# Interface substitutions in a minibinder against a GP-PDE domain protein

## The starting design

The starting design is a 93-residue helical minibinder that lays its first helix across several loops of a GP-PDE domain-containing protein from Alphaproteobacteria. All structures and binding effects described here are computed predictions rather than laboratory measurements.

Target: MGSKRVTYPKIIGHRGAAALAPENTLAGFAKAASLGVKMVELDAKLSADGEVVVHHDDTLGRTANGQGPVAQASFAALRALDAGGWFGEAYKGERIPTLAEALDAIAKAGMGVNVEIKPCAGREVETAEKVIAVARAQWKGDGPFQFSSFKRPCLETALAQAPDYERGYLTDNFAEGWLENAQALKCASVNGNFRGYTRERIAATHAAGLLALTYTVNEPAIARQLLANGMDGIITDVPDRMLAL

Starting binder: MKFEDLTPNQRRYAYYSFLQYLEYRHPDAFYELLRLFRDHGVFEGVDYEDIDDFFDIFYDNAEDFDDDDRDQLERIIFRNHPEEFEEYFEERQ

Predicted complex (target, then binder):
Amino acid sequence: MGSKRVTYPKIIGHRGAAALAPENTLAGFAKAASLGVKMVELDAKLSADGEVVVHHDDTLGRTANGQGPVAQASFAALRALDAGGWFGEAYKGERIPTLAEALDAIAKAGMGVNVEIKPCAGREVETAEKVIAVARAQWKGDGPFQFSSFKRPCLETALAQAPDYERGYLTDNFAEGWLENAQALKCASVNGNFRGYTRERIAATHAAGLLALTYTVNEPAIARQLLANGMDGIITDVPDRMLAL
Amino acid sequence: MKFEDLTPNQRRYAYYSFLQYLEYRHPDAFYELLRLFRDHGVFEGVDYEDIDDFFDIFYDNAEDFDDDDRDQLERIIFRNHPEEFEEYFEERQ
Repeated sequence: MGSKRVTYPKIIGHRGAAALAPENTLAGFAKAASLGVKMVELDAKLSADGEVVVHHDDTLGRTANGQGPVAQASFAALRALDAGGWFGEAYKGERIPTLAEALDAIAKAGMGVNVEIKPCAGREVETAEKVIAVARAQWKGDGPFQFSSFKRPCLETALAQAPDYERGYLTDNFAEGWLENAQALKCASVNGNFRGYTRERIAATHAAGLLALTYTVNEPAIARQLLANGMDGIITDVPDRMLAL
Repeated sequence: MKFEDLTPNQRRYAYYSFLQYLEYRHPDAFYELLRLFRDHGVFEGVDYEDIDDFFDIFYDNAEDFDDDDRDQLERIIFRNHPEEFEEYFEERQ
């Protein structure tokens, strides 16, 4: 399955719609869809026994009622946790999804997805390989699809093993060589922290043939300025406030 | 939804959004709040001279943003810049 670059929507729901529903849950993706979001971002990592789950932190506690490293918990243990009650009473009973479940729900909702490969330390290549395998088996959506990562081994694995899928180069600080690295990895986009994504850097990204995506922007006036500067996509917790842009 | 109806974790994202608004629209108030957060020892370990480090704590591990930090952040905001806070939420409600 190879594809040409598809148009990314201007507004991308961060971990679903993280200000409105528990991040990285099926309820969060459903919330984004109900608002009219056309693409969401999510975080994928491995359980101890190699299941691809949707969860941001390397440790439990903030967004699920467990403790300790995710990499040391079996999928069965992770699945037993409540991933929604931390956000609000109405969300008690939400579970940490598998990536397969999330992709199915997102595709059925008509949305695209940015799958961030977010490995626990030392599991970069293994995580990328398993995320790719799940995406190949389970992604049936018509919307845009991207793998992204802060970890070069994850993007190298995606380039080598899934070159037909688009890649996003994540950068917090635009460290020296950021654009050259994104080009060497044949990324479709540079997904950068909005504070460093100056008009000059947006222009440089475009001159290299890449899209400029940015995170995490929750103030509409900032989003308007970034879009006016040429930003192609805004990753936000508050898509309800951004969709009118 | 009114601010009073938000859960503590919903407020976490609301504060991220408010501080982002304040940085853009009222930068003097924003930097005064940063100085106050630092002076009161809010968010142990944050480098307040690195704005990205400051904002990252709203998305990171629970141990870096506990109930005491949230309560101090709220108290400092409401004591020092209640009008900017009210302006933000009235416009976005």

On binder helix 1, Tyr13 hydrogen-bonds to target Glu23, while Tyr16, Ser17 and Gln20 engage the target loop from Thr216 to Glu219. Binder helix 3 meets target Arg195, and helix 5 reaches target Glu219 and Arg241.

Each candidate is made from, and compared with, the best design so far, termed the reference. Residues belong to the binder unless assigned to the target.

## Helix 1 and its flanking contacts

R25Y replaces an arginine that only grazes target Ala221. In silico, the substitution should raise affinity, and it enters the reference. Tyr25 rests against that alanine, probably because a flat ring covers a methyl group better than a flexible, charged chain does.

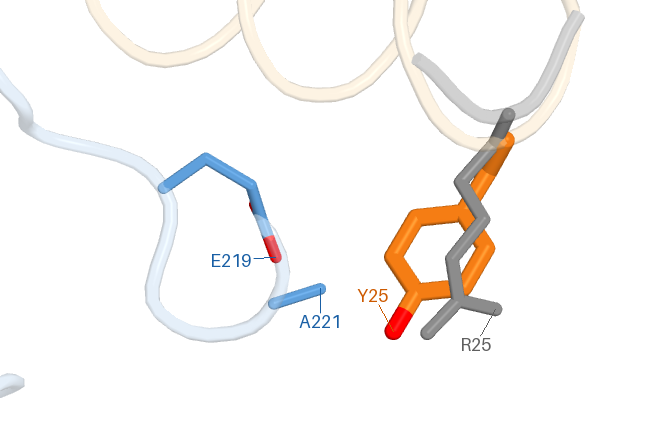
R25Y near target Glu219 and Ala221, with the old side chain gray, the new one orange and target residues blue. The close-ups each come from a single predicted structure, whose polar contacts are dashed; the text follows the consensus of the predictions, so the two can differ.

Y16H alters a tyrosine that lies against target Thr216 and Asn218 and hydrogen-bonds to the threonine's backbone. Prediction places it far below the reference. His16 bonds to target Asn218 instead, the pose shifts, and Tyr13 loses its bond to target Glu23. The smaller ring may be unable to brace helix 1 in position.

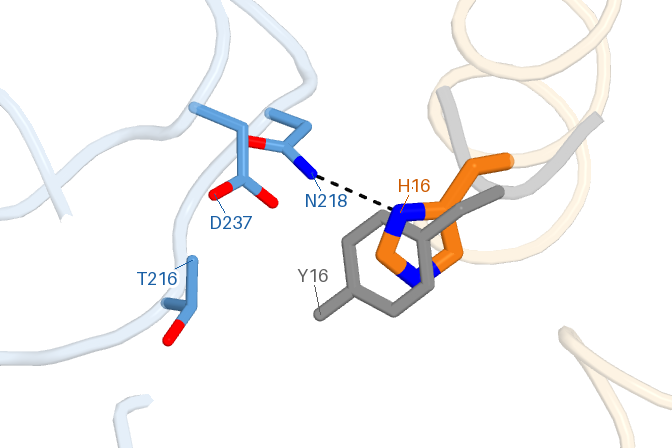
Y16H beside target Thr216, Asn218 and Asp237.

N9I/Q20F/Y88K/Q93N changes Asn9, bonded to the backbone of target Trp86, and Gln20, bonded to that of target Thr216, Asn218 and Glu219. Tyr88 bonds to target Arg241, which Gln93 brushes. Modelling suggests much poorer binding, and no reliable pose emerges. Phenylalanine cannot supply Gln20's hydrogen bonds, a plausible cause that this combination does not isolate.

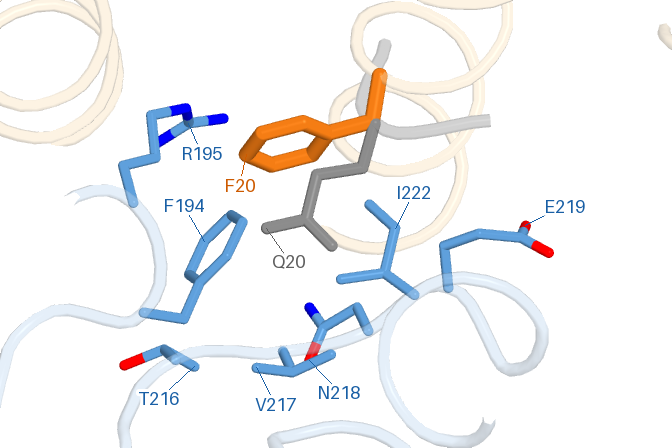
Q20F, overlaid on the earlier pose, near target Phe194 and Thr216 to Glu219.

Y21W/D60Y/A62Q/Q93L affects Tyr21, which leans on target Glu219, Asp60 and Ala62, which skim target Arg62, and Gln93, at the edge of target Arg241. The candidate is a predicted loser by a wide margin. It cannot be placed with confidence, so contacts offer no explanation.

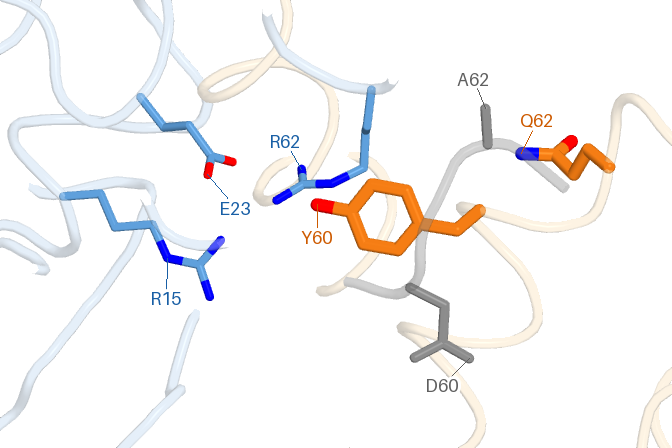
D60Y/A62Q, overlaid on the earlier pose, near target Arg15, Glu23 and Arg62.

Y24V shortens a side chain that spans target Ala221 and Ile222. The modelled grip is far looser than before. Val24 reaches only the isoleucine, the binder shifts, and Thr7 and Asn9 lose their bonds to the target backbone. Valine appears too small to cover this helical patch.

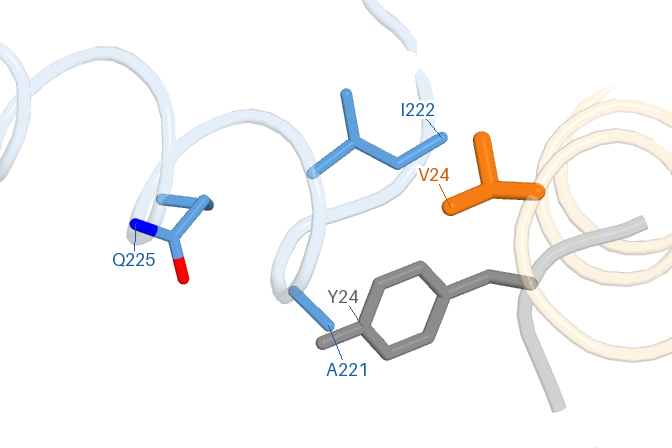
Y24V against target Ala221, Ile222 and Gln225.

## The binder loops and the central contacts

T7I/N61W/R92Y replaces Thr7, bonded to the backbone of target Phe87, Asn61, lightly touching target Asp57 and Arg62, and Arg92, salt-bridged to target Glu219 but close to the like-charged target Arg241. In silico, the set should sharply lower affinity. Ile7 packs against target Phe87 without the bond, Trp61 finds no lasting partner, and Tyr92 lies on target Arg241. Lost polar contacts may be responsible, including that between Asp52 and target Asn193.

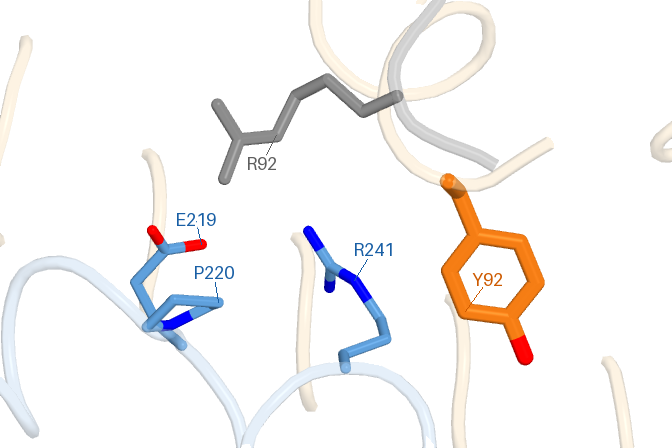
R92Y beside target Glu219, Pro220 and Arg241.

Y13F/Y21N/Y59I/D60H removes the hydroxyls through which Tyr13 and Tyr59 can bond to target Glu23 and Asp237, respectively. It also alters Tyr21, on target Glu219, and Asp60, near target Arg62. The computed ranking is far below the reference. In a shifted pose, Phe13 moves to target Val238 and Arg241, and His60 meets target Arg62 and Trp86. Asn21 and Ile59 still touch target Glu219 and Asp237, but the missing hydrogen bonds may have set the binder's alignment.

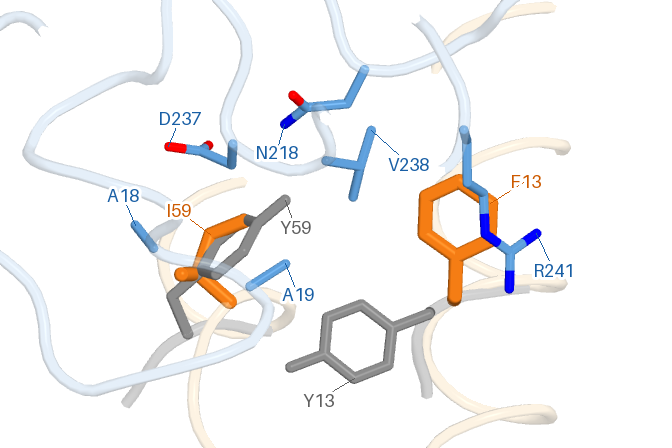
Y13F/Y59I near target Ala18, Ala19, Asp237, Val238 and Arg241, with the old binder overlaid on the new pose.

Y16S/D60W/N61W exchanges the tyrosine on target Thr216 and two loop residues that graze target Arg62. Modelling suggests much weaker binding. Ser16 bonds to target Asn218 and Trp60 to target Asp172, while Trp61 makes no stable contact. As with His16, Tyr13 loses its bond to target Glu23, which hints at position 16 without excluding the tryptophans.

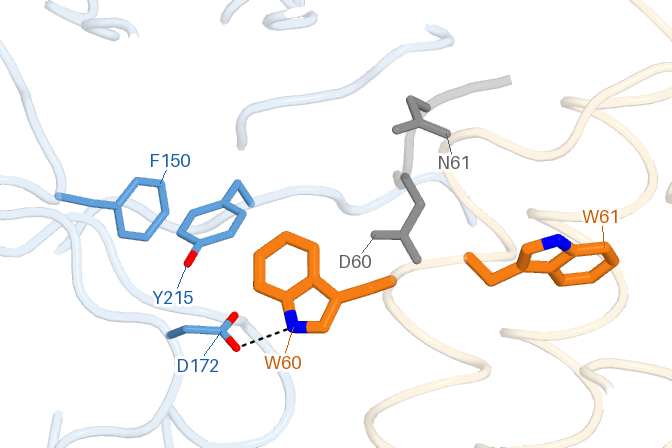
D60W/N61W near target Phe150, Asp172 and Tyr215, with the old binder overlaid on the new pose.

Y24R puts a long, charged chain in place of the ring on target Ala221 and Ile222. This counts as a heavy loss in predicted binding. Like valine, arginine keeps only the isoleucine contact, so the patch seems to need the breadth of a ring more than length.

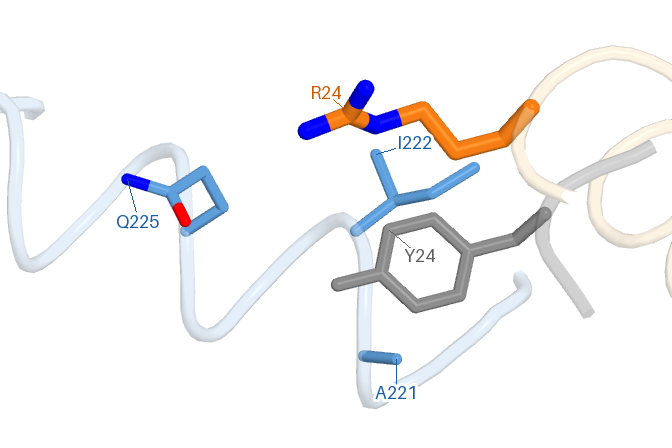
Y24R against target Ala221, Ile222 and Gln225.

S17Q enlarges a serine that hydrogen-bonds to target Asn218. The expected grip is much looser, and no dependable pose is found. There may be too little room for glutamine between helix 1 and the target loop.

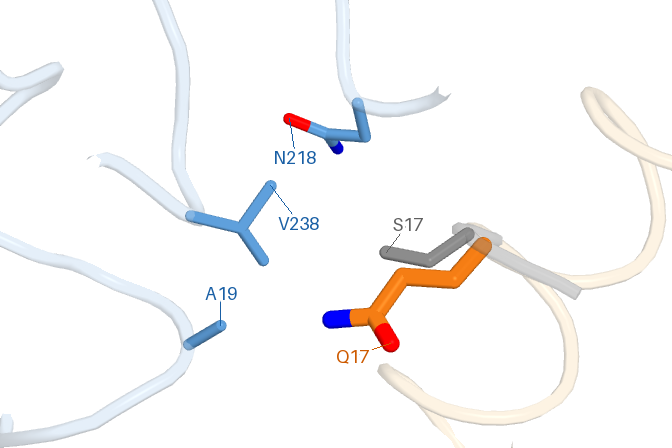
S17Q among target Ala19, Asn218 and Val238.

## Helices 1 and 5

N9G/R12M/Y21W/R92Y replaces Asn9, bonded to target Trp86, Tyr21, resting on target Glu219, and Arg12 and Arg92, which sit near target Arg62 and Arg241, respectively. In silico, affinity should rise, and all four substitutions join the reference. Gly9 only skims the target, Met12 has no steady partner, and Trp21 stays on target Glu219. Tyr92 trades the salt bridge with that glutamate for a hydrogen bond and packs against target Pro220 and Arg241. Relief of charge repulsion is a plausible reason, though no substitution is isolated. Y21W and R92Y both appeared in rejected candidates, so a poor combination does not condemn each member.

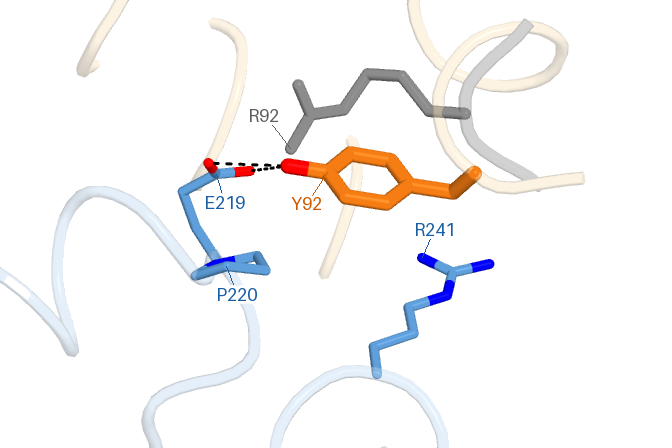
R92Y with target Glu219, Pro220 and Arg241.

Q20K/Y24F/E63D alters the glutamine bonded to the target backbone, the ring on target Ala221 and Ile222, and Glu63, which bonds to target Thr59 beside target Asp57. Prediction puts it far below the reference, with no trustworthy pose. Lysine is the least conservative change and cannot mimic an amide, so suspicion again falls on position 20, without proof.

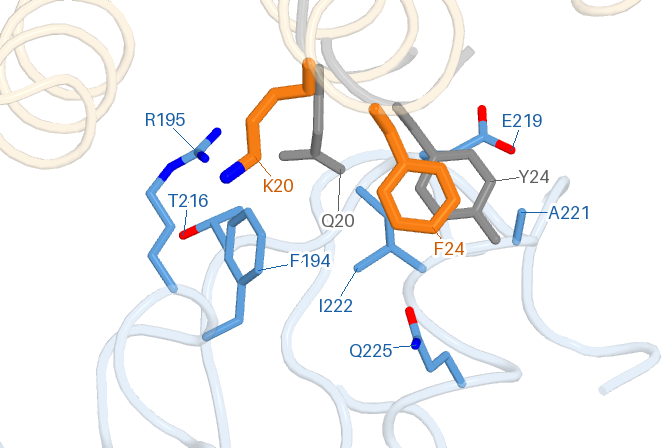
Q20K/Y24F, overlaid on the earlier pose, near target Phe194, Thr216, Glu219, Ala221 and Ile222.

G9W/Y16L/E63K changes Gly9, beside target Trp86 and Phe87, along with Tyr16 and Glu63, bonded to target Thr216 and Thr59. Modelling suggests far poorer binding. Trp9 settles against both aromatic residues, but Leu16 and Lys63 lack stable contacts, and Tyr13 and Ser17 lose their hydrogen bonds. Extra packing at the rim apparently cannot offset these losses.

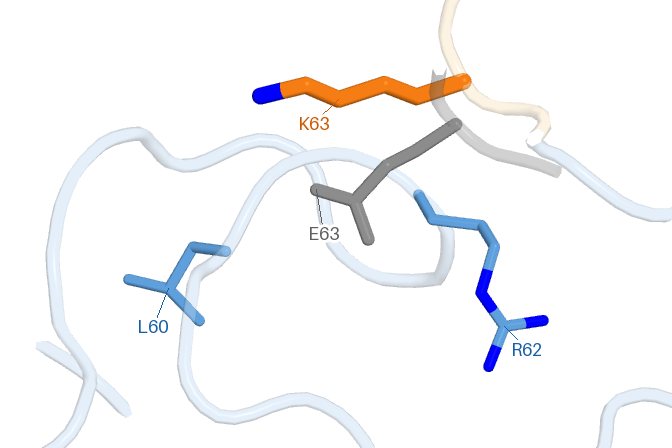
E63K near target Leu60 and Arg62, with the old binder overlaid on the new pose.

Y13S/Y16Q/Y25R/Y88W replaces tyrosines that contact target Glu23, Thr216, Ala221 and Arg241, in that order. The candidate is a major loser in predicted binding. Ser13 retains only target Ala19, Gln16 and Trp88 merely brush the target, and Arg25 disengages. Helix 1 probably gives up too much aromatic surface.

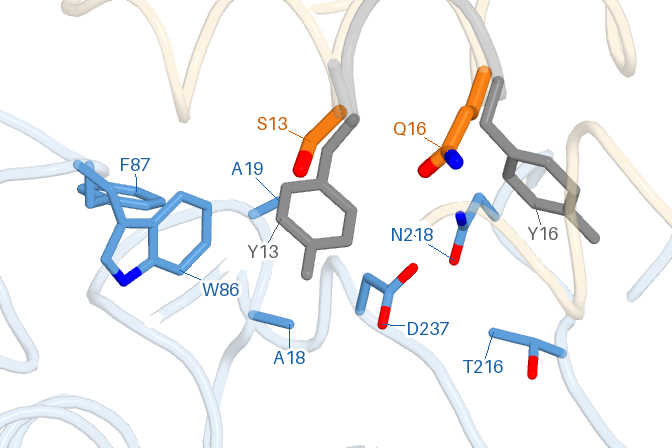
Y13S/Y16Q near target Ala18, Ala19, Thr216, Asn218 and Asp237.

## Helix 3 and the adjoining loop

A62P changes a loop alanine that rests on target Arg62. The modelled grip is looser than before. Pro62 keeps the contact, but Tyr59 leaves target His14 and Gln20 loses packing with target Glu219 and Ile222. Proline may restrict the loop in a way that disturbs the wider fit.

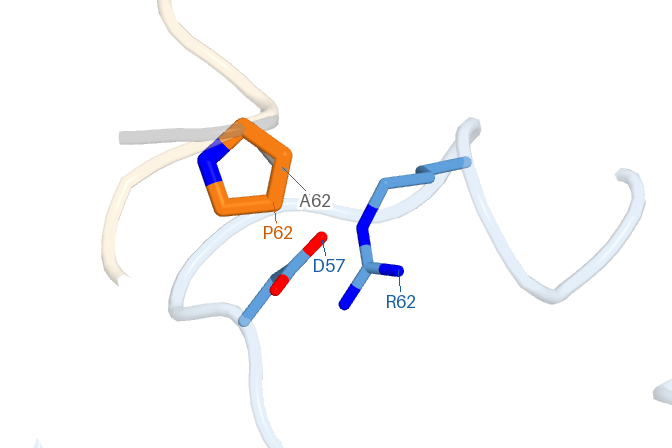
A62P beside target Asp57 and Arg62.

D56N/Y59D/Y88F replaces Asp56, close to the like-charged target Asp172, Tyr59, which contacts target His14, Thr216 and Asp237, and Tyr88, bonded to target Arg241. In silico, the set should raise affinity, and it becomes the reference. Asn56 hydrogen-bonds to target Asp172, while Asp59 forms a salt bridge with target Arg15 and bonds to target Thr216. Phe88 has no steady contact, and Tyr16 and Ser17 lose their hydrogen bonds. Better charge matching may outweigh those losses, although individual contributions are unresolved.

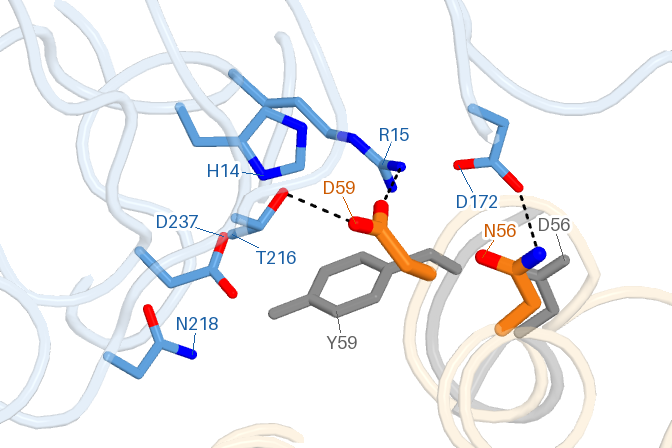
D56N/Y59D among target His14, Arg15, Asp172, Thr216 and Asp237.

## The complete interface

The best design carries N9G/R12M/Y21W/R25Y/D56N/Y59D/Y88F/R92Y and is predicted to bind far better than the start, through a confidently modelled interface.

Final binder: MKFEDLTPGQRMYAYYSFLQWLEYYHPDAFYELLRLFRDHGVFEGVDYEDIDDFFNIFDDNAEDFDDDDRDQLERIIFRNHPEEFEEFFEEYQ

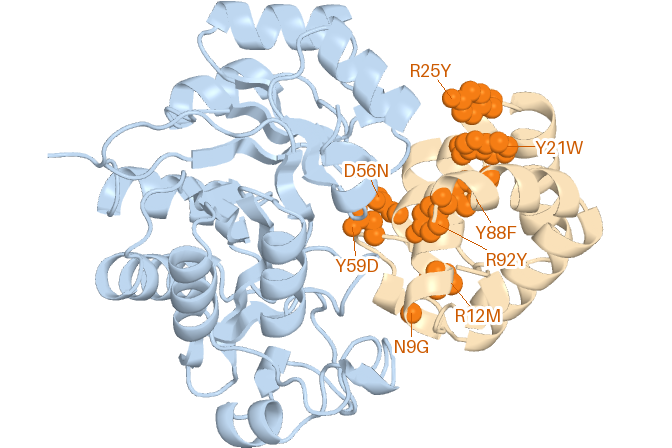
The final complex, with the target pale blue, the binder pale orange and side chains that differ from the start as orange spheres.

The predictions favor an interface carried by helix 1. It presents Tyr13 to target Glu23, Tyr16 to target Thr216, a small serine at position 17, and the Gln20 amide to the target backbone. Tyrosine rings at positions 24 and 25 cover the patch formed by target Ala221 and Ile222. Single substitutions support the choices at 16, 17, 24 and 25, whereas those at 13 and 20 rest on combinations.

Around this core, the predictions favor matched charges: neutral residues at 12 and 92 near target arginines, an amide at 56 beside target Asp172, and an acid at 59 facing target Arg15. Binder Glu23 and Asp52 keep their salt bridges with target Arg195 but remain untested. The changes to avoid are shrinking Tyr16, removing the ring at 24, enlarging Ser17, placing proline at 62 and, less certainly, replacing Tyr13 or Gln20.